# Side-chain variants of a minibinder against guanine deaminase

The starting design is a 70-residue minibinder that lays two helices and a C-terminal loop against its target, guanine deaminase.

Target sequence: MERETWMGQAVQIAFENVRDKVGGPFGALVVKDGQVVGRGRNEVTTSNDPTAHAEIQAIREACRHLETFQLNDCDLYTSCEPCPMCLGAIYWARPRNVYYACTKEDAAHVGFDDQFIYEQIVLPHEERSIPFQRIDLANKRSPFEAWSQSLDRIEY

Starting design: MTEEEKDQAIDDRMEAPFDRYEENGEITQEELLAVAALYALRQARAQARARGITYEESDGLPAIDNMWLR

Here is the predicted structure of the unmutated complex.
């Protein structure tokens, strides 16, 4: 019942996004202790930001609102099953639960198909459609050494 | 029909769900998926036009090349 209310709001964000010509039909909420602490909509085309997915935006807002980089006491509600990018962001944010309504198959049926990315992830780097090439720079580890030597670093 | 008239026809098909939402404050997942399909068609047409190609609804959605629309 309460979960359905939160999901209804995520779906409303998705619908309003298209109505208002902001971006694609995706919406998300981050909820903590019965309160919405983050909202997200797709802003890819209006912000010229290919990472501005609803889940990313909701996670970013929740973290700013709560002044933290961990969302372990929060639940994420998203109108559609997360793409591979947002799945990664979710694992970094560590929410307690993720709820979704439309499946990735539903999204694929209407033209939002993540299949290509899933296929690319499992390929060797040199076989990907976007070539990944390593440059073996002599001082490549120096940033990690600086991090290891930092006495005031914040671990995460 | 001109390309602009085709685009407007797609936008017109989204008006009924938007009007119901304005009146009731509610939408269904089925309505969201219908609007999502029309949005994706509009995006596919815009991308094709940028490449000098005419894209028709009968061509299906984003199988033209490996491009992901999301």
């Amino acid at each position: 019942m309460e979960r359905e209310t939160w999901m209804g709001q995520a779906v409303q964000i998705a619908f309003e996004n298209v109505r208002d010509k902001v971006g694609g039909p995706f919406g998300a909420l981050v909820v903590k202790d019965g309160q919405v602490v983050g909202r997200g909509r797709n802003e890819v085309t209006t912000s010229n930001d290919p990472t501005a997915h609803a889940e990313i935006q909701a996670i970013r807002e929740a973290c700013r609102h709560l002044e933290t980089f961990q969302l372990n006491d929060c639940d994420l509600y998203t109108s559609c099953e997360p793409c591979p990018m947002c799945l990664g962001a979710i694992y970094w944010a560590r929410p307690r639960n993720v709820y979704y309504a439309c499946t990735k198959e539903d999204a694929a049926h209407v033209g939002f198909d993540d299949q290509f990315i899933y296929e690319q992830i499992v390929l060797p780097h040199e076989e990907r459609s976007i070539p990944f090439q390593r440059i073996d720079l002599a001082n490549k580890r120096s940033p990690f050494e600086a991090w290891s030597q930092s006495l005031d670093r914040i671990e995460y | 029909m001109t390309e602009e008239e085709k685009d407007q026809a797609i936008d017109d098909r989204m008006e009924a769900p938007f009007d119901r939402y304005e009146e009731n404050g509610e939408i269904t997942q089925e309505e969201l998926l219908a609007v999502a399909a029309l949005y994706a068609l509009r995006q596919a047409r815009a991308q094709a036009r940028a490449r000098g190609i005419t894209y028709e609804e009968s061509d299906g959605l984003p199988a033209i090349d490996n491009m992901w629309l999301r």

Every structure and every effect on binding described here is computed, and none is measured.

From the binder's first helix, Pro17, Phe18 and Tyr21 gather around target Phe15, joined by Ile27 in the connecting loop and by Leu32 and Val35 in the second helix. Further along that helix, binder Ala36 and Tyr39 rest on the target loop containing Pro25, while binder Ala37 and Ala40 meet target Val110 and Phe112, respectively. The binder's last residue, Arg70, forms a salt bridge with target Asp114.

Each candidate is made from, and compared with, the parent sequence, meaning the best design so far. All mutations are in the binder.

1. Tyrosine in place of Glu22, together with valine in place of Leu32, weakens predicted binding. In the parent sequence, Leu32 lies against target Ala14 and Phe15, whereas Glu22 only grazes target Arg19. The candidate has no reliable bound structure, so its contacts are unknown. The shorter valine may fall short of the surface that leucine covers, but the two mutations cannot be judged separately.

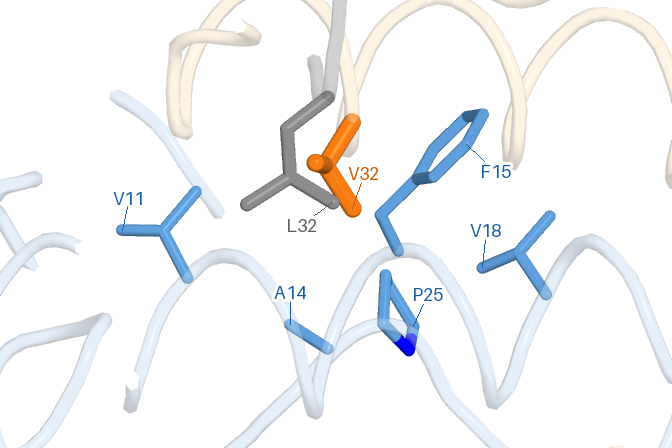
Valine in place of binder Leu32 near target Ala14 and Phe15, with the old side chain gray, the new one orange and target residues blue. Only one of the repeated predictions is pictured each time, with dashes for its possible hydrogen bonds; some don't hold up in repeat predictions, and the text doesn't count them.

2. With tryptophan in place of Tyr21 and lysine in place of Glu31, the candidate is a much poorer predicted binder. Binder Tyr21 normally touches target Gln12, Phe15 and Arg19 and hydrogen-bonds to target Glu16, while binder Glu31 has no lasting contact. The model cannot place the candidate with confidence. Tryptophan is bulkier and lacks the hydroxyl, which may matter, as may the charge reversal at position 31.

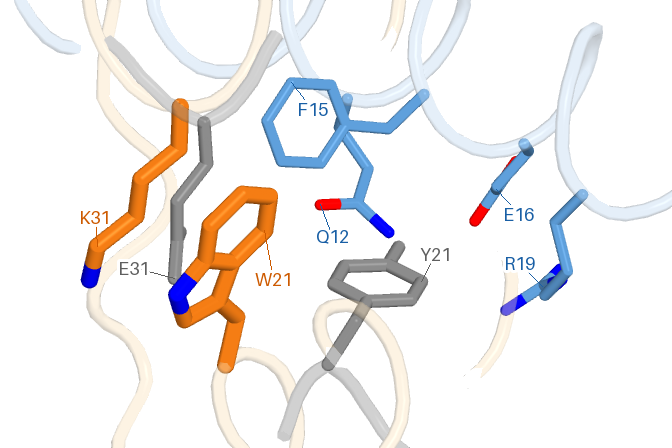
Tryptophan in place of binder Tyr21 and lysine in place of Glu31, with target Gln12, Phe15, Glu16 and Arg19.

3. Isoleucine in place of Ala37 and leucine in place of Asn66 are together predicted to be deleterious. Binder Ala37 sits against target Val110, and binder Asn66 just brushes target Phe116. No dependable pose emerges. One possibility is that branched isoleucine crowds a spot suited to a methyl group; it also favors a helix less than alanine does.

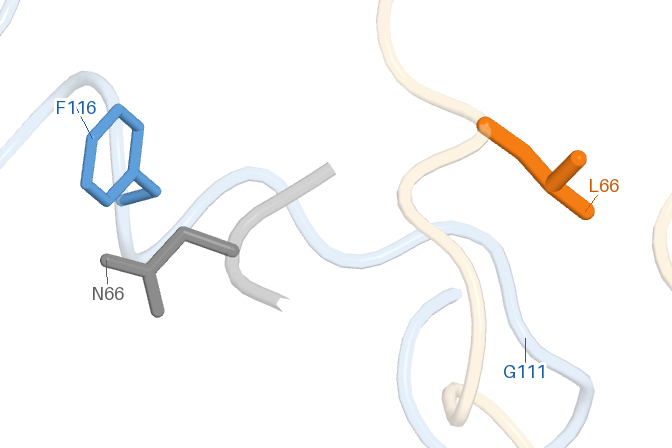
Leucine in place of binder Asn66, overlaid on the parent pose near target Gly111 and Phe116.

4. This candidate carries tryptophan in place of Gln43 and tyrosine in place of Pro62, and by the model it is less likely to bind. Both original residues are peripheral: Gln43 skims target Thr45, and Pro62 has no consistent partner. The new binding geometry is uncertain, and the contacts do not explain the loss.

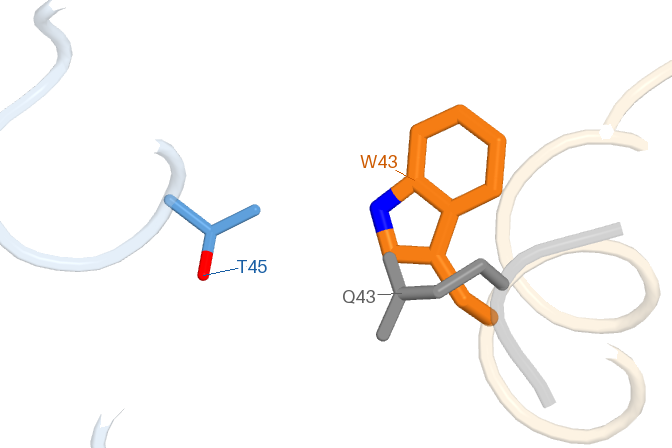
Tryptophan in place of binder Gln43, beside target Thr45.

5. Isoleucine in place of Phe18, with asparagine in place of Arg70, makes predicted binding far weaker. Binder Phe18 covers target Phe15, Val18 and Arg19. Besides its salt bridge, binder Arg70 lies against target Phe26, His53, Cys83 and Phe112 and hydrogen-bonds to the backbone of target Glu81. There is no trustworthy new pose, but the smaller side chains plausibly loosen two separate parts of the interface at once.

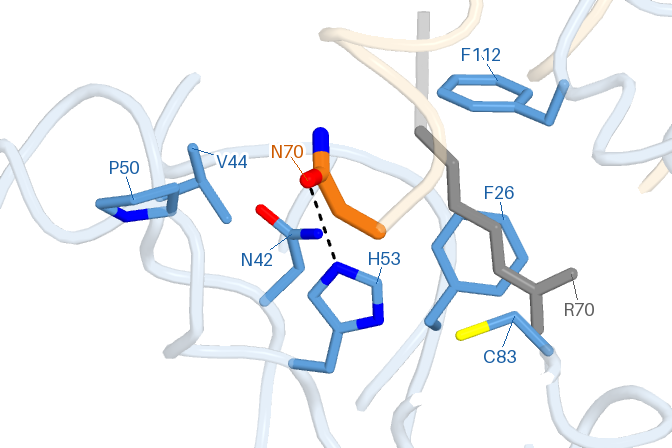
Asparagine in place of binder Arg70, among target Phe26, His53, Cys83 and Phe112.

6. Glutamine in place of Leu33 and phenylalanine in place of Leu61 are predicted to destabilize the complex. In the parent sequence, Leu33 contacts target Cys102, Asp106 and Val110, and Leu61 rests on target Gly111. The candidate's placement is unresolved. Polar glutamine may cover its patch less well, or the rigid ring may fit poorly against the target backbone.

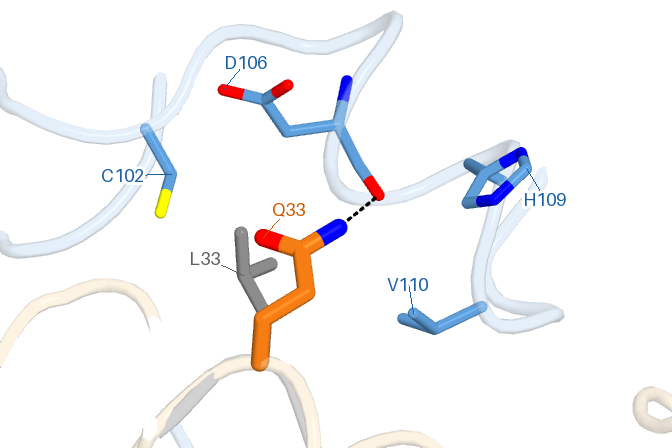
Glutamine in place of binder Leu33, near target Cys102, Asp106 and Val110.

7. Glutamate in place of Ala40, on its own, is predicted to be strongly deleterious. The alanine methyl touches target Phe112, and with glutamate the model finds no convincing arrangement. A likely reason is that a longer, charged side chain would have to shed water to enter a close, nonpolar contact.

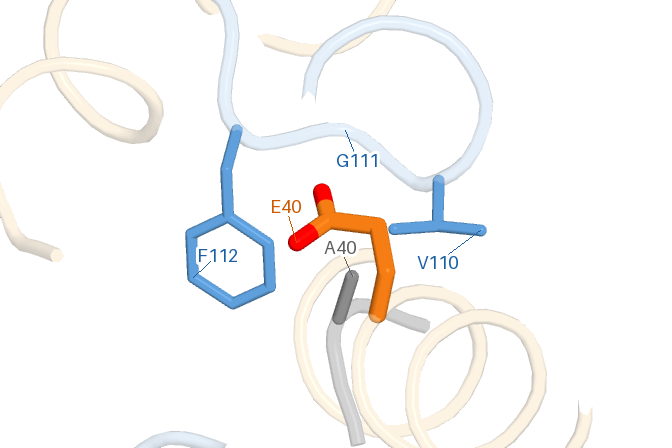
Glutamate in place of binder Ala40, with target Val110, Gly111 and Phe112.

8. Combining tryptophan in place of Ala36 with tryptophan in place of Arg70 gives a far poorer predicted binder. Binder Ala36 lies directly on target Pro25, where an indole ring may not fit. At binder position 70, tryptophan cannot reproduce the salt bridge to target Asp114. Either could account for the result, and no reliable structure is available to distinguish them.

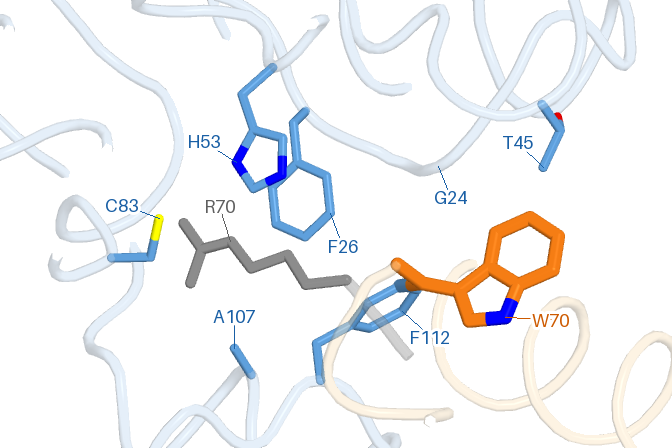
Tryptophan in place of binder Arg70, among target Phe26, His53, Cys83 and Phe112.

9. With isoleucine in place of Tyr39, predicted binding is much weaker. The tyrosine spans target Val18, Gly23, Gly24, Pro25 and Phe112, and hydrogen-bonds to the Gly24 backbone. The candidate has no well-defined pose. Since this is a lone mutation, the loss belongs to position 39, probably because isoleucine has neither the reach nor the hydroxyl to link these target segments.

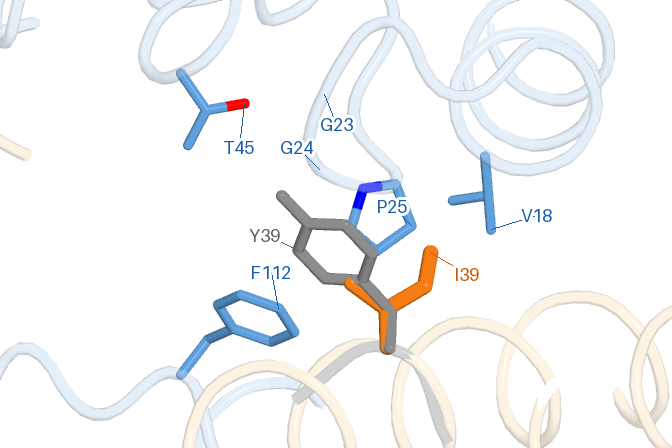
Isoleucine in place of binder Tyr39, overlaid on the parent pose by target Val18, Gly24, Pro25 and Phe112.

10. Valine in place of Ile27 is predicted to be beneficial. Isoleucine contacts only target Phe15, whereas valine also touches target Val11 and Gln12, and binder Leu32 gains a contact with that same Val11. Removing a carbon seems to let the loop settle closer to the target helix. This candidate becomes the parent sequence.

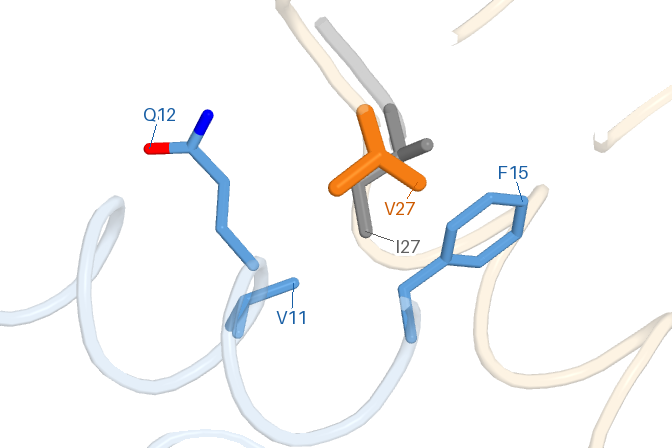
Valine in place of binder Ile27, beside target Val11, Gln12 and Phe15.

11. Lysine in place of Leu33 and lysine in place of Arg70 leave the candidate less likely to bind, by the model. Binder Lys33 still touches target Cys102 and gains a salt bridge with target Asp106. Binder Lys70 stays against target His53 and Phe112 but loses arginine's other contacts, including the hydrogen bond to target Glu81 and the bridge to target Asp114. Positive charge alone appears not to replace arginine's longer reach and branched guanidinium group, though the other mutation may contribute.

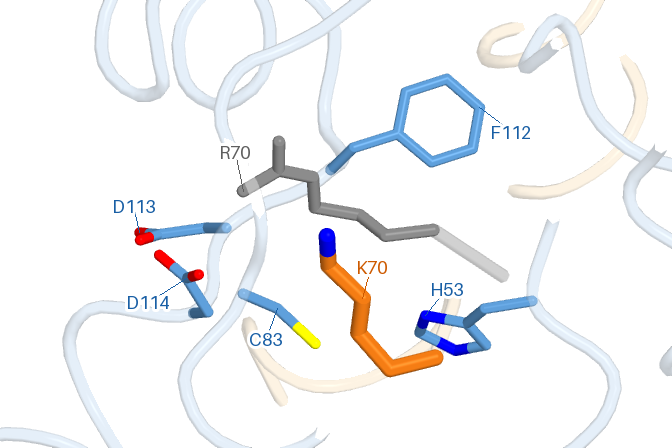
Lysine in place of binder Arg70, with the parent overlaid on the new pose, near target His53, Phe112 and Asp114.

12. Arginine in place of Tyr21, paired with alanine in place of Leu32, is predicted to destabilize the complex greatly. In the parent sequence both residues touch target Phe15, with Tyr21 also bonding to target Glu16 and Leu32 reaching target Val11 and Ala14. The model settles on no clear complex. Removing an aromatic ring and most of a leucine probably leaves this target helix poorly covered.

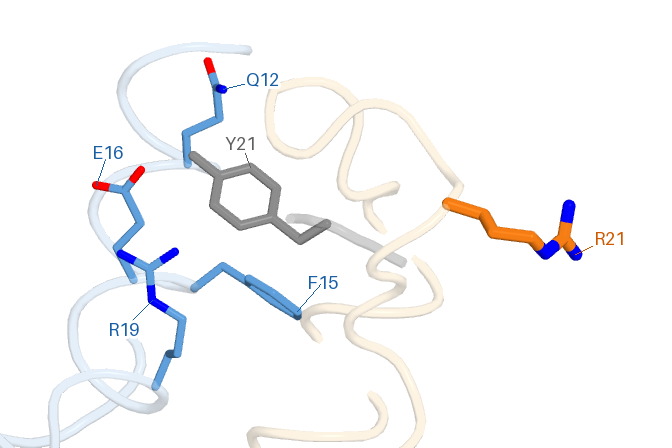
Arginine in place of binder Tyr21, overlaid on the parent pose by target Gln12, Phe15 and Glu16.

13. With tyrosine in place of Leu32 and tyrosine in place of Asn66, predicted binding is stronger. Binder Tyr32 keeps target Val11 and Ala14, gives up Phe15, and extends to target Pro25, Ser79 and Cys102, hydrogen-bonding to Ser79 and the Pro25 backbone. Position 66 makes no persistent contact before or after, and binder Leu69 loses touch with target Val44. The contacts point to Tyr32, whose ring carries a hydroxyl to polar partners, but no candidate tests it alone. Both mutations are carried forward.

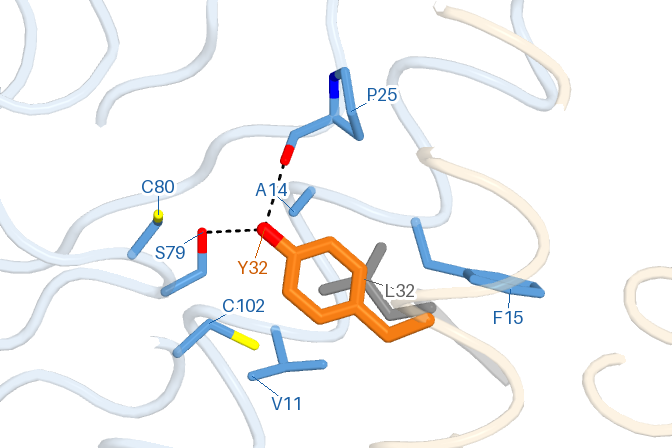
Tyrosine in place of binder Leu32, among target Val11, Ala14, Pro25, Ser79 and Cys102.

14. Glutamine in place of Glu26 and leucine in place of Ala37 produce a much poorer predicted binder. Binder residue 26 still grazes target Gln12 and residue 37 still meets target Val110, while binder Leu61 loses a contact with target His109. These small changes do not explain so large a drop. Crowding at position 37 would agree with candidate 3, although both candidates carry a second mutation.

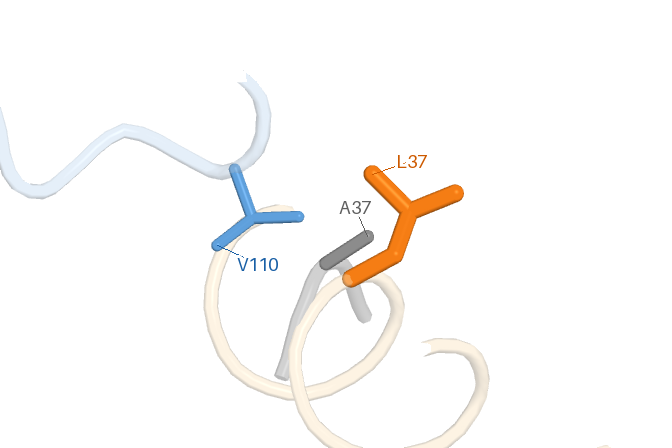
Leucine in place of binder Ala37, beside target Val110.

15. Tyrosine in place of Pro17, along with valine in place of Trp68, is predicted to stabilize the complex. Binder Trp68 has no stable contact in the current parent sequence, whereas Val68 rests on target Phe112. Binder Tyr17 touches target Phe15 more lightly than proline does. Elsewhere, binder Leu33 gains target Val110, binder Ala63 gains target Phe116, and binder Tyr21 trades packing for a hydrogen bond with target Gln12. Binder Gly25 loses its backbone bond to that glutamine, and binder Leu61 its contact with target His109. The benefit may come from this general resettling and cannot be assigned to either mutation. Both join the parent sequence.

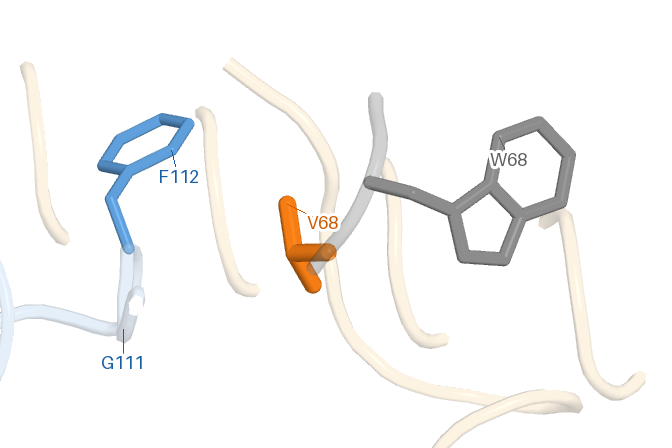
Valine in place of binder Trp68, with the parent overlaid on the new pose, near target Gly111 and Phe112.

16. Given tyrosine in place of Phe18 and phenylalanine in place of Tyr21, the model predicts weaker binding. In effect, a hydroxyl moves from one ring to another. Binder Tyr18 keeps its packing and adds hydrogen bonds to the target backbone at Phe15 and Arg19. Binder Phe21 remains against the helix but cannot bond to target Gln12 or Glu16. The lost bonds may be worth more than the new ones.

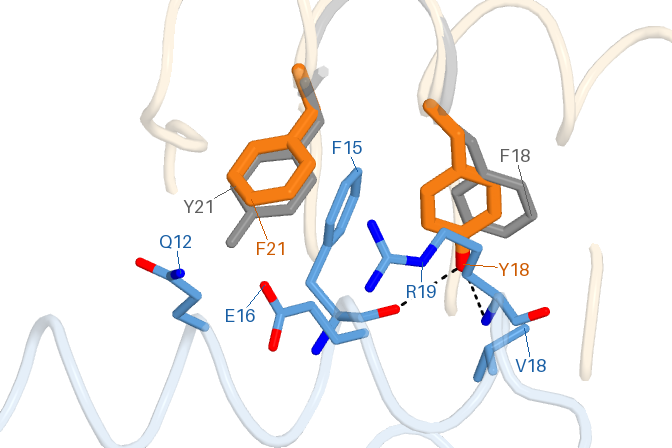
Tyrosine in place of binder Phe18 and phenylalanine in place of Tyr21, with target Gln12, Phe15, Glu16 and Arg19.

17. Methionine in place of Ala40 is predicted to be deleterious. It keeps alanine's contacts with target Gly111 and Phe112 and adds target Val110. However, binder Leu33 loses Val110, binder Ala63 loses target Phe116, and the hydrogen bond to target Gln12 shifts from binder Tyr21 to the Gly25 backbone. Taken with candidate 7, this suggests that bulk here displaces the binder and that charge adds a further cost.

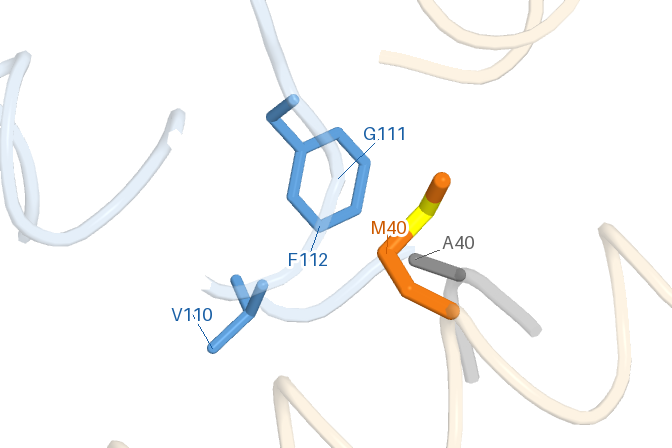
Methionine in place of binder Ala40, with target Val110, Gly111 and Phe112.

18. Asparagine in place of Arg70, this time alone, weakens predicted binding. The backbone hydrogen bonds to target Asn42 and His53 survive, as does packing against His53. Gone are the salt bridge to target Asp114, the bond to target Glu81 and the contacts with target Phe26, Cys83 and Phe112, while several contacts elsewhere shift. This isolates the value of the arginine side chain, which probably depends on its length, shape and charge together.

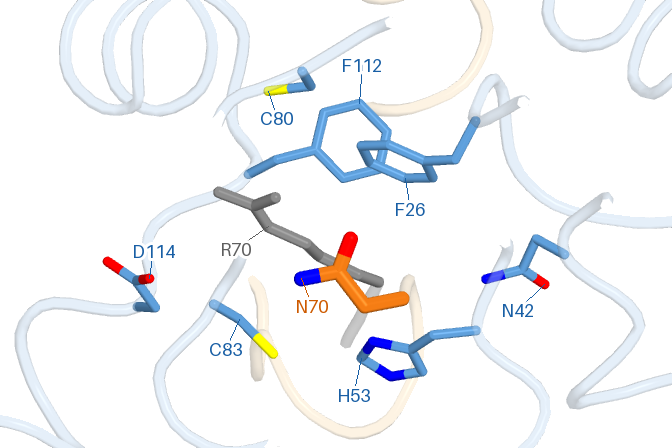
Asparagine in place of binder Arg70, among target Phe26, Asn42, His53, Phe112 and Asp114.

19. A candidate with tyrosine in place of Glu22 and aspartate in place of Val35 is far less likely to bind, by the model. In the parent sequence, Glu22 now forms a salt bridge with target Arg19, and Val35 nestles against target Phe15 and Val18. No credible pose results. Tyrosine cannot keep the ion pair, and aspartate would bring a charge onto a nonpolar patch, so both may contribute.

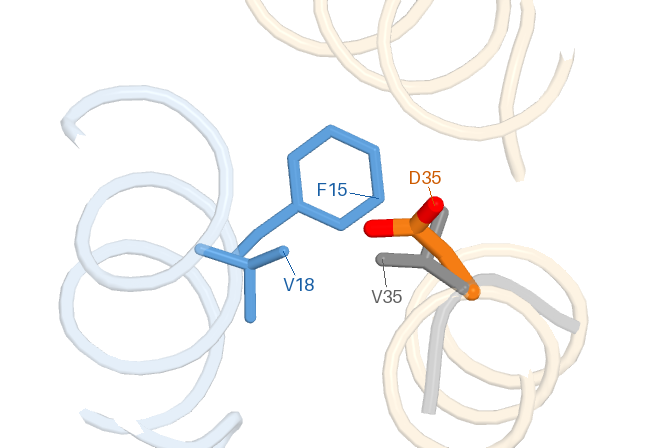
Aspartate in place of binder Val35, overlaid on the parent pose by target Phe15 and Val18.

The best design overall is candidate 15, a far better predicted binder than the start, with a confidently modelled interface. It carries tyrosine in place of Pro17, Leu32 and Asn66, and valine in place of Ile27 and Trp68.

Final design: MTEEEKDQAIDDRMEAYFDRYEENGEVTQEEYLAVAALYALRQARAQARARGITYEESDGLPAIDYMVLR

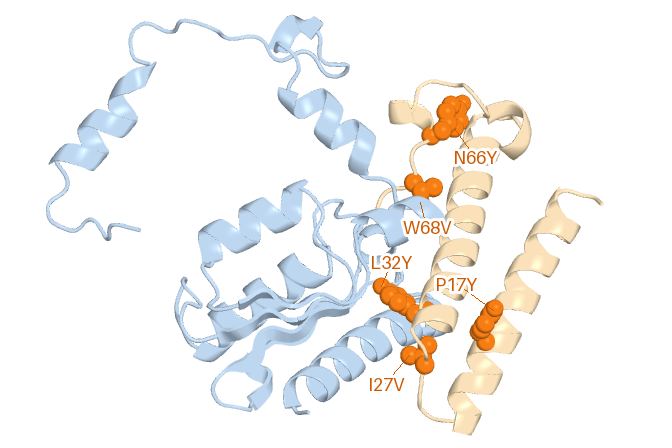
The whole final complex, with the target pale blue, the binder pale orange and side chains that differ from the start as orange spheres.

Against this target, the predictions favor nonpolar cover for target Phe15 and Val18, supplied by binder Phe18, Val35 and a compact valine at position 27. They favor tyrosine where a ring can pack while its hydroxyl finds a partner: binder position 21 toward target Gln12 and Glu16, position 32 toward target Pro25 and Ser79, and position 39 toward target Gly24. They also favor arginine at binder position 70, reaching target Glu81 and Asp114, and alanine at positions 36, 37 and 40, where the second helix runs close to target Pro25, Val110 and Phe112. The evidence is most direct at binder positions 27, 39, 40 and 70, each tested by a lone mutation; the rest is inferred from paired mutations and contacts.

The predictions argue against enlarging those alanines, putting acidic side chains on the nonpolar patches, or replacing the hydrogen-bonding tyrosines and the terminal arginine, even with close relatives. An added contact or salt bridge does not guarantee stronger predicted binding, so each should be weighed against what the rest of the interface gives up.